# Point mutations in an antibody Fv directed at a KaiB domain-containing protein

Target, a KaiB domain-containing protein from Actinomycetes: MVRDPVAYSFTLYVAGPTERSEAARANLRYLCETRVPGCYEIDVVDVTERPELAEEHRVLATPTVIRHTPPPERRVIGDLESQRSVRALGLPDQGGPPQKRQER

Starting Fv: VH: EVQLVESGAEVKKPGSSVKVSCKASGYTFTPYSIHWVRQAPGQGLEWMGGIIPLRGDAYYAQKFQGRVTITADESTSTAYMELSSLRSEDTAVYYCARGEVFDISRMRVWGQGTTVTVSS VL: QSALTQPASVSGSLGQSVTISCTGTSSDVEYLIQVSWYQQHPGKAPNLMIYETTRASGVSNRFSGSKSGNTASLTISGLQAEDEADYYCSSITSSPTYVFGGGTKLTVL

Predicted structure:
Amino acid sequence: MVRDPVAYSFTLYVAGPTERSEAARANLRYLCETRVPGCYEIDVVDVTERPELAEEHRVLATPTVIRHTPPPERRVIGDLESQRSVRALGLPDQGGPPQKRQER
Amino acid sequence: EVQLVESGAEVKKPGSSVKVSCKASGYTFTPYSIHWVRQAPGQGLEWMGGIIPLRGDAYYAQKFQGRVTITADESTSTAYMELSSLRSEDTAVYYCARGEVFDISRMRVWGQGTTVTVSS
Amino acid sequence: QSALTQPASVSGSLGQSVTISCTGTSSDVEYLIQVSWYQQHPGKAPNLMIYETTRASGVSNRFSGSKSGNTASLTISGLQAEDEADYYCSSITSSPTYVFGGGTKLTVL
Repeated sequence: MVRDPVAYSFTLYVAGPTERSEAARANLRYLCETRVPGCYEIDVVDVTERPELAEEHRVLATPTVIRHTPPPERRVIGDLESQRSVRALGLPDQGGPPQKRQER
Repeated sequence: EVQLVESGAEVKKPGSSVKVSCKASGYTFTPYSIHWVRQAPGQGLEWMGGIIPLRGDAYYAQKFQGRVTITADESTSTAYMELSSLRSEDTAVYYCARGEVFDISRMRVWGQGTTVTVSS
Repeated sequence: QSALTQPASVSGSLGQSVTISCTGTSSDVEYLIQVSWYQQHPGKAPNLMIYETTRASGVSNRFSGSKSGNTASLTISGLQAEDEADYYCSSITSSPTYVFGGGTKLTVL
């Protein structure tokens, strides 16, 4: 079965199974399910296992979330607990596309 | 036991360079960040930069960009910090510290500090 | 000059509590990332006390950390003479790089 293209693509970089890494994973999944349900992919990379990927993407702190799509790329360091860090990911407002920003 | 042991005190003239070493032991060297932090007499801590030895790329505070070079030798588990064009205000204690695996956070282990004195 | 602002000094009497604040003052530290607290006694290297809200191994439960918005706090309860030291907060910047606050001298009266 061919999967439909996703609108939002993320990589979550972690360094082993830590409480902060688990919090980041849970928070990112919750945000995606809430704001872009069915329209996202999350890839989790453990930098202790895949150091070449951390180097390629210049990851210097974990957890770090990189949104690859839609352009432009966004990067947020931390576990996404602050609303400011959540807004930096550039996800739509809760519940779907922004009604106020578009002609109606 | 995790340890960082720095090289001995240095007395330098203005305009010269100093290279401080930081020998790591008791852990797997290459994936952990190593940082350099200095402290002038009576002053606060000042982060200079660091390196993750496995990556080989160093990263620097903007203030020190162009004057500091941070390197690591994996075969000896040793990090180095070289500061060039020394001035009297570079007189300080220079610490190395170990951060986390592929992470520049929380400096859990510190070297004993290296006193560098710059005087004519 | 530091992107993290701490009071220059605080004081408290034996057995009391004190709180040391650390506030991000630039866009680079606007949502404090992975705040840590270090204690430094004269002539010694800094010692990690708190990472976010977690105490480092061997650190007394008299030390606690918290964060609200763009301000982190270190609280020391049951002050003892040996708590007299300099205290530094730190944060990762959004660049990313690392910064220390200017430090706070704690005097135990």

The modelled site spanned a target segment from Val47 to Thr62, a strand bearing Ile77, and the helical residues Arg20 and Arg84. In the starting design, CDR-H2 and CDR-H3 faced the first segment, while the light chain reached Ile77, both arginines and Leu60.

All structures and outcomes were computed, and no affinity was measured. Binder residues carry H: (heavy) or L: (light), target residues have no prefix, and numbering is sequential along each chain. Each round was compared with the reference, the best design up to that point.

## 1. H:p.Asp103His

H:p.Asp103His was predicted to weaken binding. The CDR-H3 aspartate had only grazed Leu60, Ala61 and Thr62. The variant could not be placed reliably on the target, so the cause remained unclear.

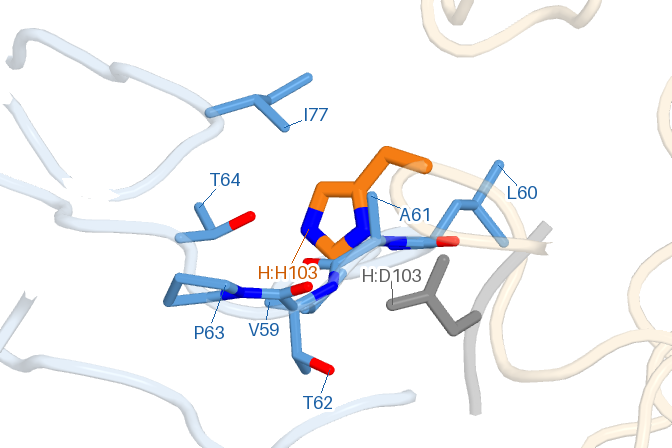
H:p.Asp103His laid onto the earlier pose near Leu60, Ala61 and Thr62, with the old side chain gray, the new one orange and target residues blue. Dashes in these pictures mark polar contacts in a single prediction; the discussion ignores those that don't recur across predictions.

## 2. H:p.Ile104Leu

Predicted affinity fell with H:p.Ile104Leu. The CDR-H3 isoleucine had rested against Leu60 and shared a main-chain hydrogen bond with it. The variant gave no dependable binding geometry, suggesting that side-chain shape mattered beyond hydrophobicity.

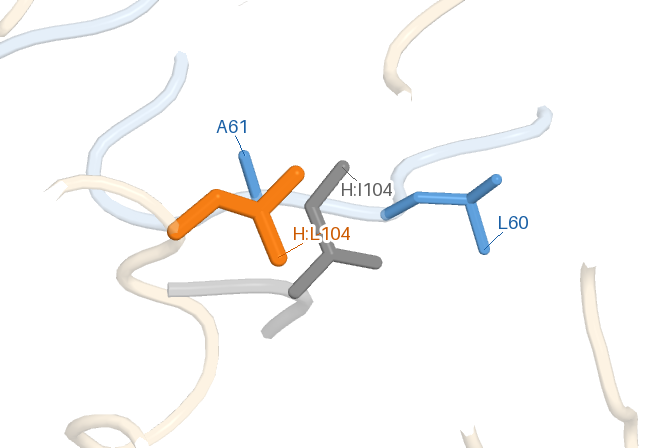
H:p.Ile104Leu beside Leu60 and Ala61.

## 3. H:p.Val101Arg

H:p.Val101Arg was predicted to strengthen binding greatly, and the variant became the reference. In CDR-H3, valine had made marginal contact with Ala15, Thr48 and Thr62, whereas the longer, cationic arginine formed a salt bridge with Glu55. The pose shifted, moving H:Leu54 from Pro51 to Glu55 and separating H:Asp57 from the like-charged Glu55. Better charge pairing probably contributed.

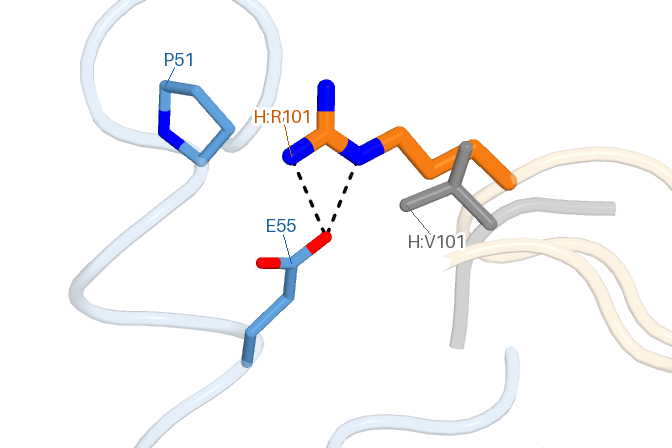
H:p.Val101Arg near Pro51 and Glu55, with the old binder laid onto the new pose.

## 4. H:p.Phe102Tyr

H:p.Phe102Tyr was computed to be highly unfavorable. The CDR-H3 phenylalanine had nestled among Val47, Pro51, Ala54, Glu55 and Val59, of which tyrosine retained only Val47. This largely nonpolar pocket apparently accommodated the added hydroxyl poorly.

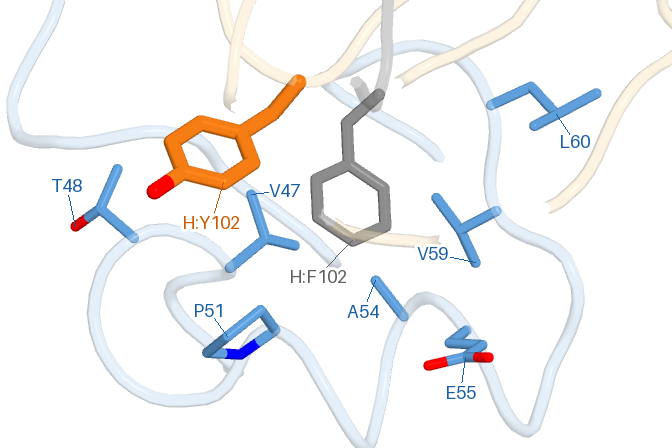
H:p.Phe102Tyr among Val47, Pro51, Ala54, Glu55 and Val59.

## 5. L:p.Ser94Gly

L:p.Ser94Gly was predicted to be neutral and was not retained. The CDR-L3 serine had brushed Arg84, and glycine made no persistent contact, although L:Pro96 gained one with Leu60. The serine side chain seemed dispensable.

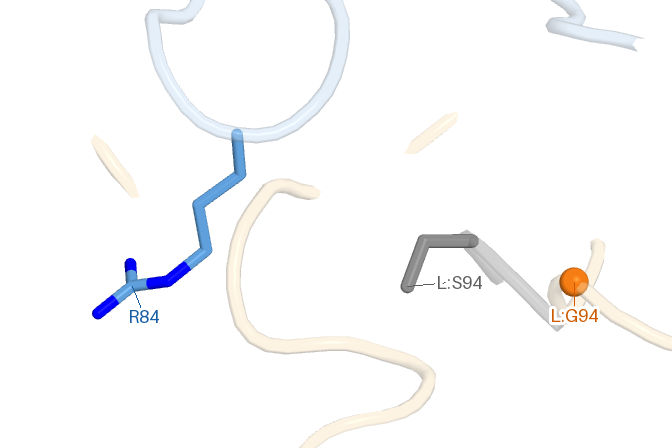
L:p.Ser94Gly near Arg84.

## 6. H:p.Arg55Ile

Predicted affinity decreased with H:p.Arg55Ile. The CDR-H2 arginine had hydrogen-bonded to the Glu55 backbone and lain against Glu56 and Arg58. Isoleucine contacted Glu55 and Arg58, with a backbone hydrogen bond to the latter, while H:Asp57 lost its packing against Arg58. Losing arginine's polar reach may have outweighed any relief of repulsion from Arg58.

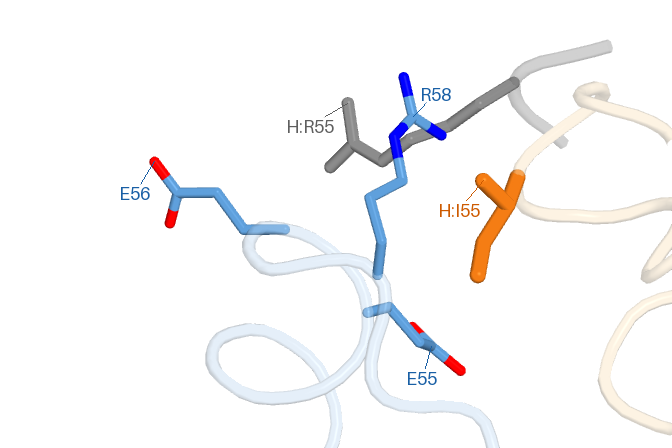
H:p.Arg55Ile beside Glu55, Glu56 and Arg58.

## 7. L:p.Glu30Trp

L:p.Glu30Trp left predicted affinity essentially unchanged, and the reference stood. The CDR-L1 glutamate had scarcely reached Arg84, whereas tryptophan lay against Arg84 and Ser85. Covering more of this polar helix surface brought no evident benefit.

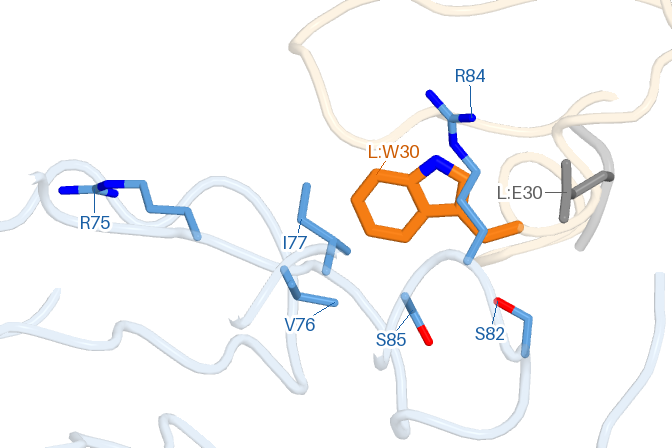
L:p.Glu30Trp near Arg84 and Ser85, with the old binder laid onto the new pose.

## 8. H:p.Leu54Asp

H:p.Leu54Asp was predicted to be deleterious. The CDR-H2 leucine had leaned on Glu55, and aspartate put a negative charge beside that carboxylate. Repulsion was the likely cause, and new light-chain contacts with Arg84 and Leu60 did not compensate.

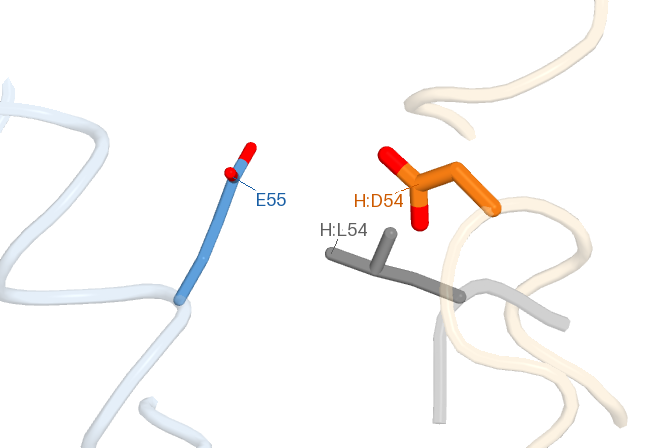
H:p.Leu54Asp beside Glu55.

## 9. L:p.Ser94Asp

Predicted affinity held steady with L:p.Ser94Asp, which was not carried forward. Like serine, aspartate only skimmed Arg84, forming no salt bridge. Contacts gained elsewhere with Arg20 and Leu60 made no apparent difference. Together with round 5, this suggested a peripheral position.

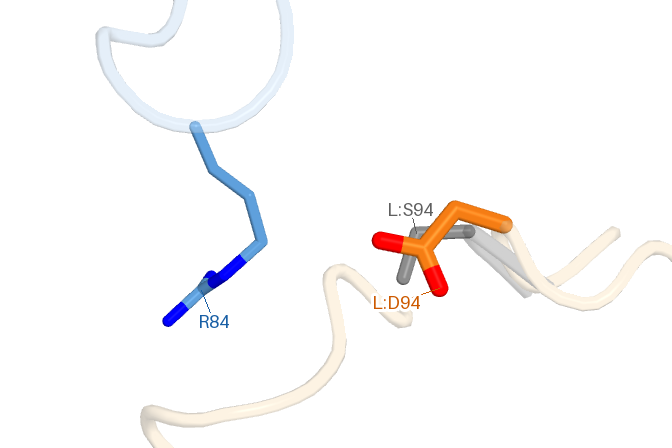
L:p.Ser94Asp near Arg84.

## 10. H:p.Asp103Met

With H:p.Asp103Met, predicted affinity fell sharply. In the reference, aspartate shared a main-chain hydrogen bond with Leu60. Methionine instead lay across Leu60, Ala61 and Thr62, while H:Arg101 lost its salt bridge to Glu55 and H:Phe102 lost Val47. Given the histidine result, larger side chains here may have disturbed the seating of CDR-H3.

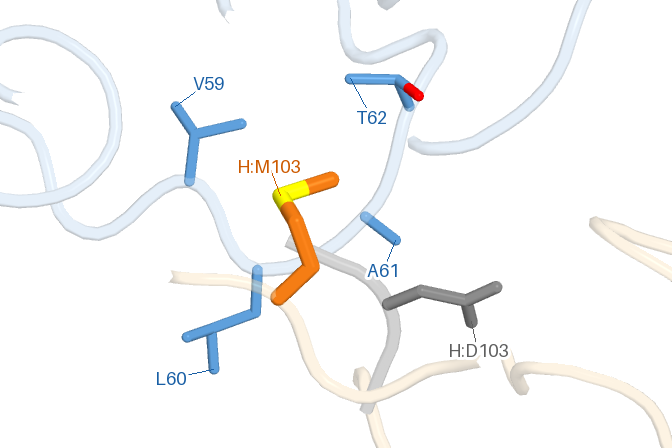
H:p.Asp103Met beside Val59, Leu60, Ala61 and Thr62.

## 11. L:p.Pro96Phe

L:p.Pro96Phe was computed to be favorable and entered the reference. The CDR-L3 proline had contacted Ile77, and phenylalanine extended this to Arg75, plausibly covering the strand better. Elsewhere, L:Tyr31 met Arg84 and Ser85, and L:Gln34 hydrogen-bonded to Arg20.

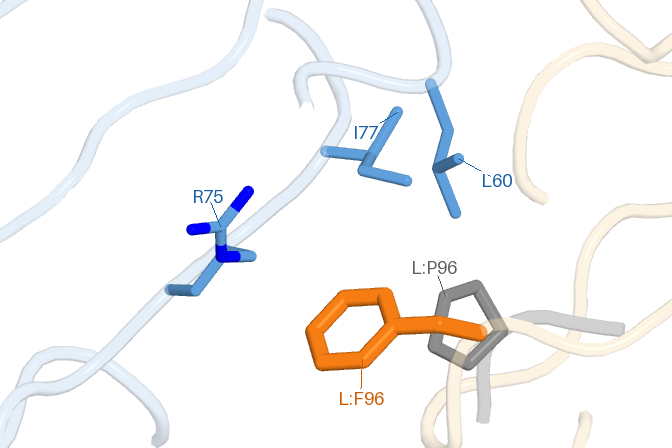
L:p.Pro96Phe beside Leu60, Arg75 and Ile77.

## 12. L:p.Ile33Phe

L:p.Ile33Phe was predicted to weaken binding. Phenylalanine kept this CDR-L1 position's contact with Ile77 and added Gly78, and L:Glu52 formed a salt bridge with Arg20. However, the L:Tyr31 and L:Gln34 contacts from round 11 disappeared, suggesting that the bulkier ring displaced its neighbours.

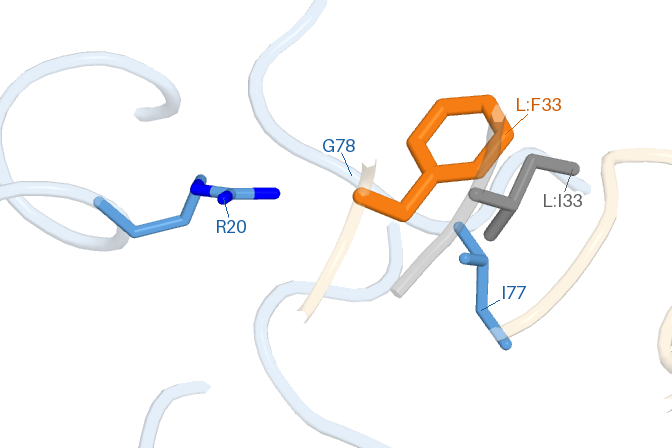
L:p.Ile33Phe near Arg20, Ile77 and Gly78.

## 13. H:p.Phe102Met

Predicted affinity decreased steeply with H:p.Phe102Met. Phenylalanine had occupied its pocket while its main chain bonded to that of Thr62. No trustworthy complex emerged for the variant, though a flexible side chain may have been a poor substitute for the rigid ring.

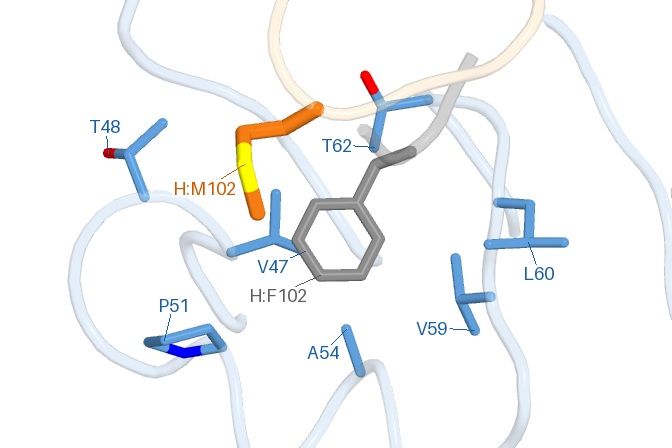
H:p.Phe102Met among Val47, Pro51, Ala54, Val59 and Thr62.

## 14. H:p.Ile52Glu

H:p.Ile52Glu was predicted to be strongly deleterious. Both residues made only glancing contact with Leu60 from CDR-H2, but H:Arg55 lost its packing against Arg58, as did H:Phe102 against Val59. Direct contacts did not explain so large an effect; a charge near nonpolar surface may have been costly.

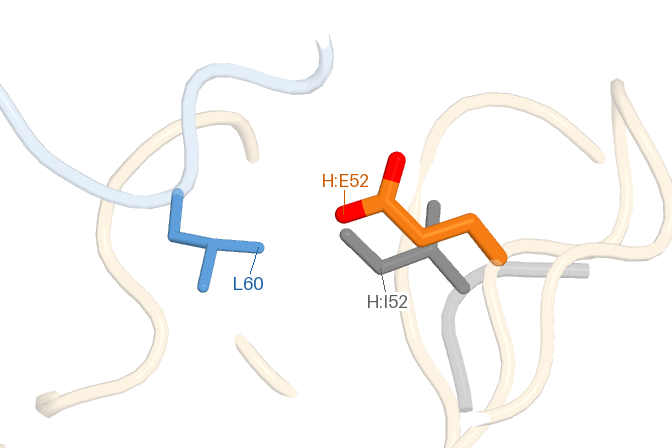
H:p.Ile52Glu near Leu60.

## 15. H:p.Ile104Pro

H:p.Ile104Pro was computed to be very unfavorable. Isoleucine had held Leu60 through both side chain and backbone, and the variant's placement was uncertain. Proline lacks an amide hydrogen and constrains the backbone, which may have compounded the shape mismatch suspected for leucine.

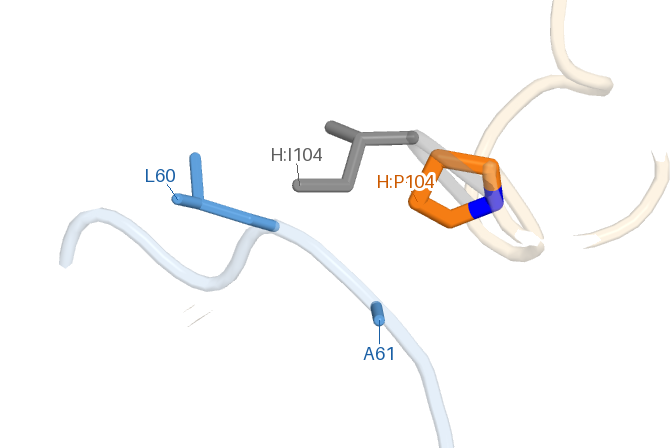
H:p.Ile104Pro beside Leu60 and Ala61.

## 16. H:p.Asp57Ser

Predicted affinity rose with H:p.Asp57Ser, and the mutation joined the reference. This CDR-H2 position exchanged a salt bridge and packing with Arg58 for a hydrogen bond. Meanwhile, H:Arg55 gained a salt bridge with Glu55, bonded to the backbones of Arg58 and Val59, and escaped the nearby charge of Arg58. The small, neutral serine may have freed it to settle better.

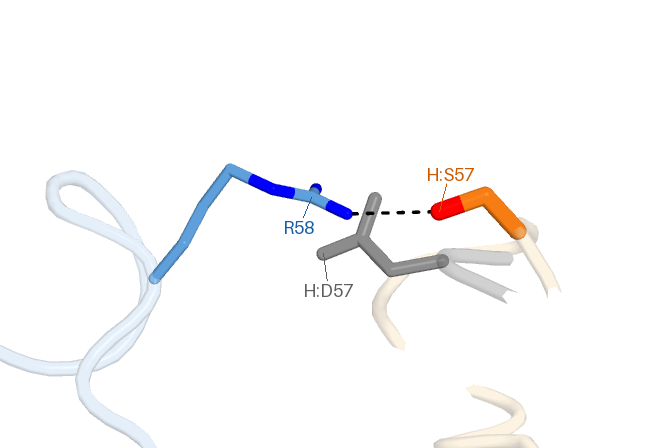
H:p.Asp57Ser beside Arg58.

## 17. L:p.Phe96Gln

L:p.Phe96Gln was predicted to weaken binding severely. Phenylalanine had by then spanned Leu60, Arg75 and Ile77, whereas glutamine reached only Ile77. CDR-H2 also lost contacts with Arg58, although L:Glu52 gained a salt bridge with Arg20. A polar amide probably suited this largely hydrophobic patch poorly.

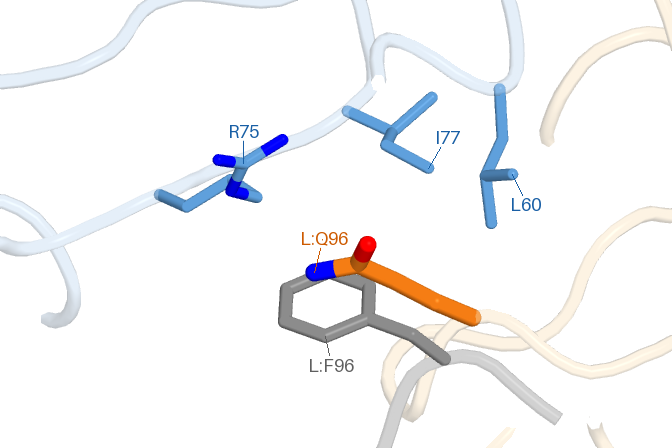
L:p.Phe96Gln beside Leu60, Arg75 and Ile77.

## 18. H:p.Phe102Ser

Predicted affinity fell greatly with H:p.Phe102Ser. Serine gave up the ring's pocket contacts and the Thr62 hydrogen bond, merely grazing Val47 and Leu60, and the CDR-H2 contacts rearranged. It was presumably too small and polar to fill the pocket.

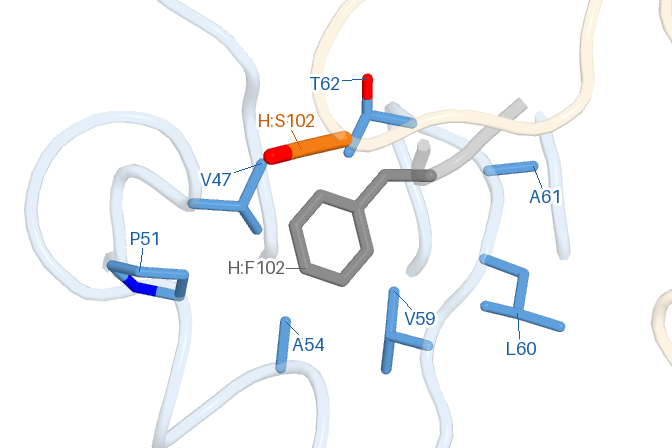
H:p.Phe102Ser among Val47, Pro51, Ala54, Val59 and Leu60.

## Final design and target preferences

The best design combined H:p.Val101Arg + L:p.Pro96Phe + H:p.Asp57Ser. Its interface was modelled with confidence, and its predicted affinity was far above that of the start.

Final Fv: VH: EVQLVESGAEVKKPGSSVKVSCKASGYTFTPYSIHWVRQAPGQGLEWMGGIIPLRGSAYYAQKFQGRVTITADESTSTAYMELSSLRSEDTAVYYCARGERFDISRMRVWGQGTTVTVSS VL: QSALTQPASVSGSLGQSVTISCTGTSSDVEYLIQVSWYQQHPGKAPNLMIYETTRASGVSNRFSGSKSGNTASLTISGLQAEDEADYYCSSITSSFTYVFGGGTKLTVL

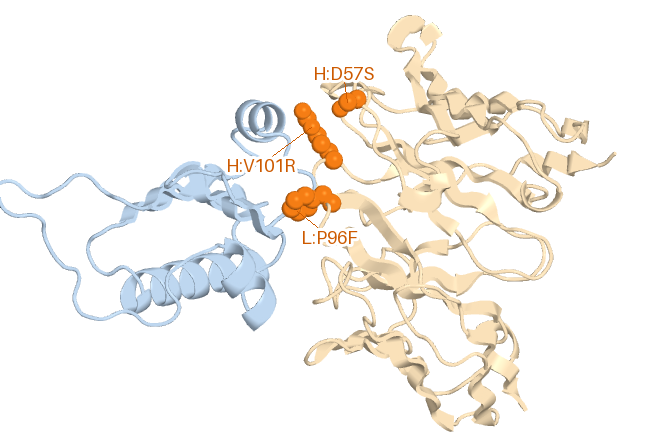
The final complex, with the target pale blue, the binder pale orange and side chains that differ from the start as orange spheres.

The predictions favored a binder anchored by CDR-H3, with a long cation at H:101 to pair with Glu55 and phenylalanine at H:102 in the pocket lined by Val47, Pro51, Ala54 and Val59. Compact H:Asp103 and β-branched H:Ile104, both bonded to the Leu60 backbone, outperformed their tested replacements. In CDR-H2, the preferred set was nonpolar H:Leu54, cationic H:Arg55 and small, neutral H:Ser57, facing Glu55 and Arg58. The light chain did best with an aromatic ring at L:96 over Leu60, Arg75 and Ile77, and isoleucine at L:33, while L:30 and L:94 tolerated the changes tried.

The predictions disfavored acidic residues at H:52 and H:54, extra bulk at H:103 and L:33, leucine or proline at H:104, glutamine at L:96, and every tested substitute for H:Phe102, even tyrosine.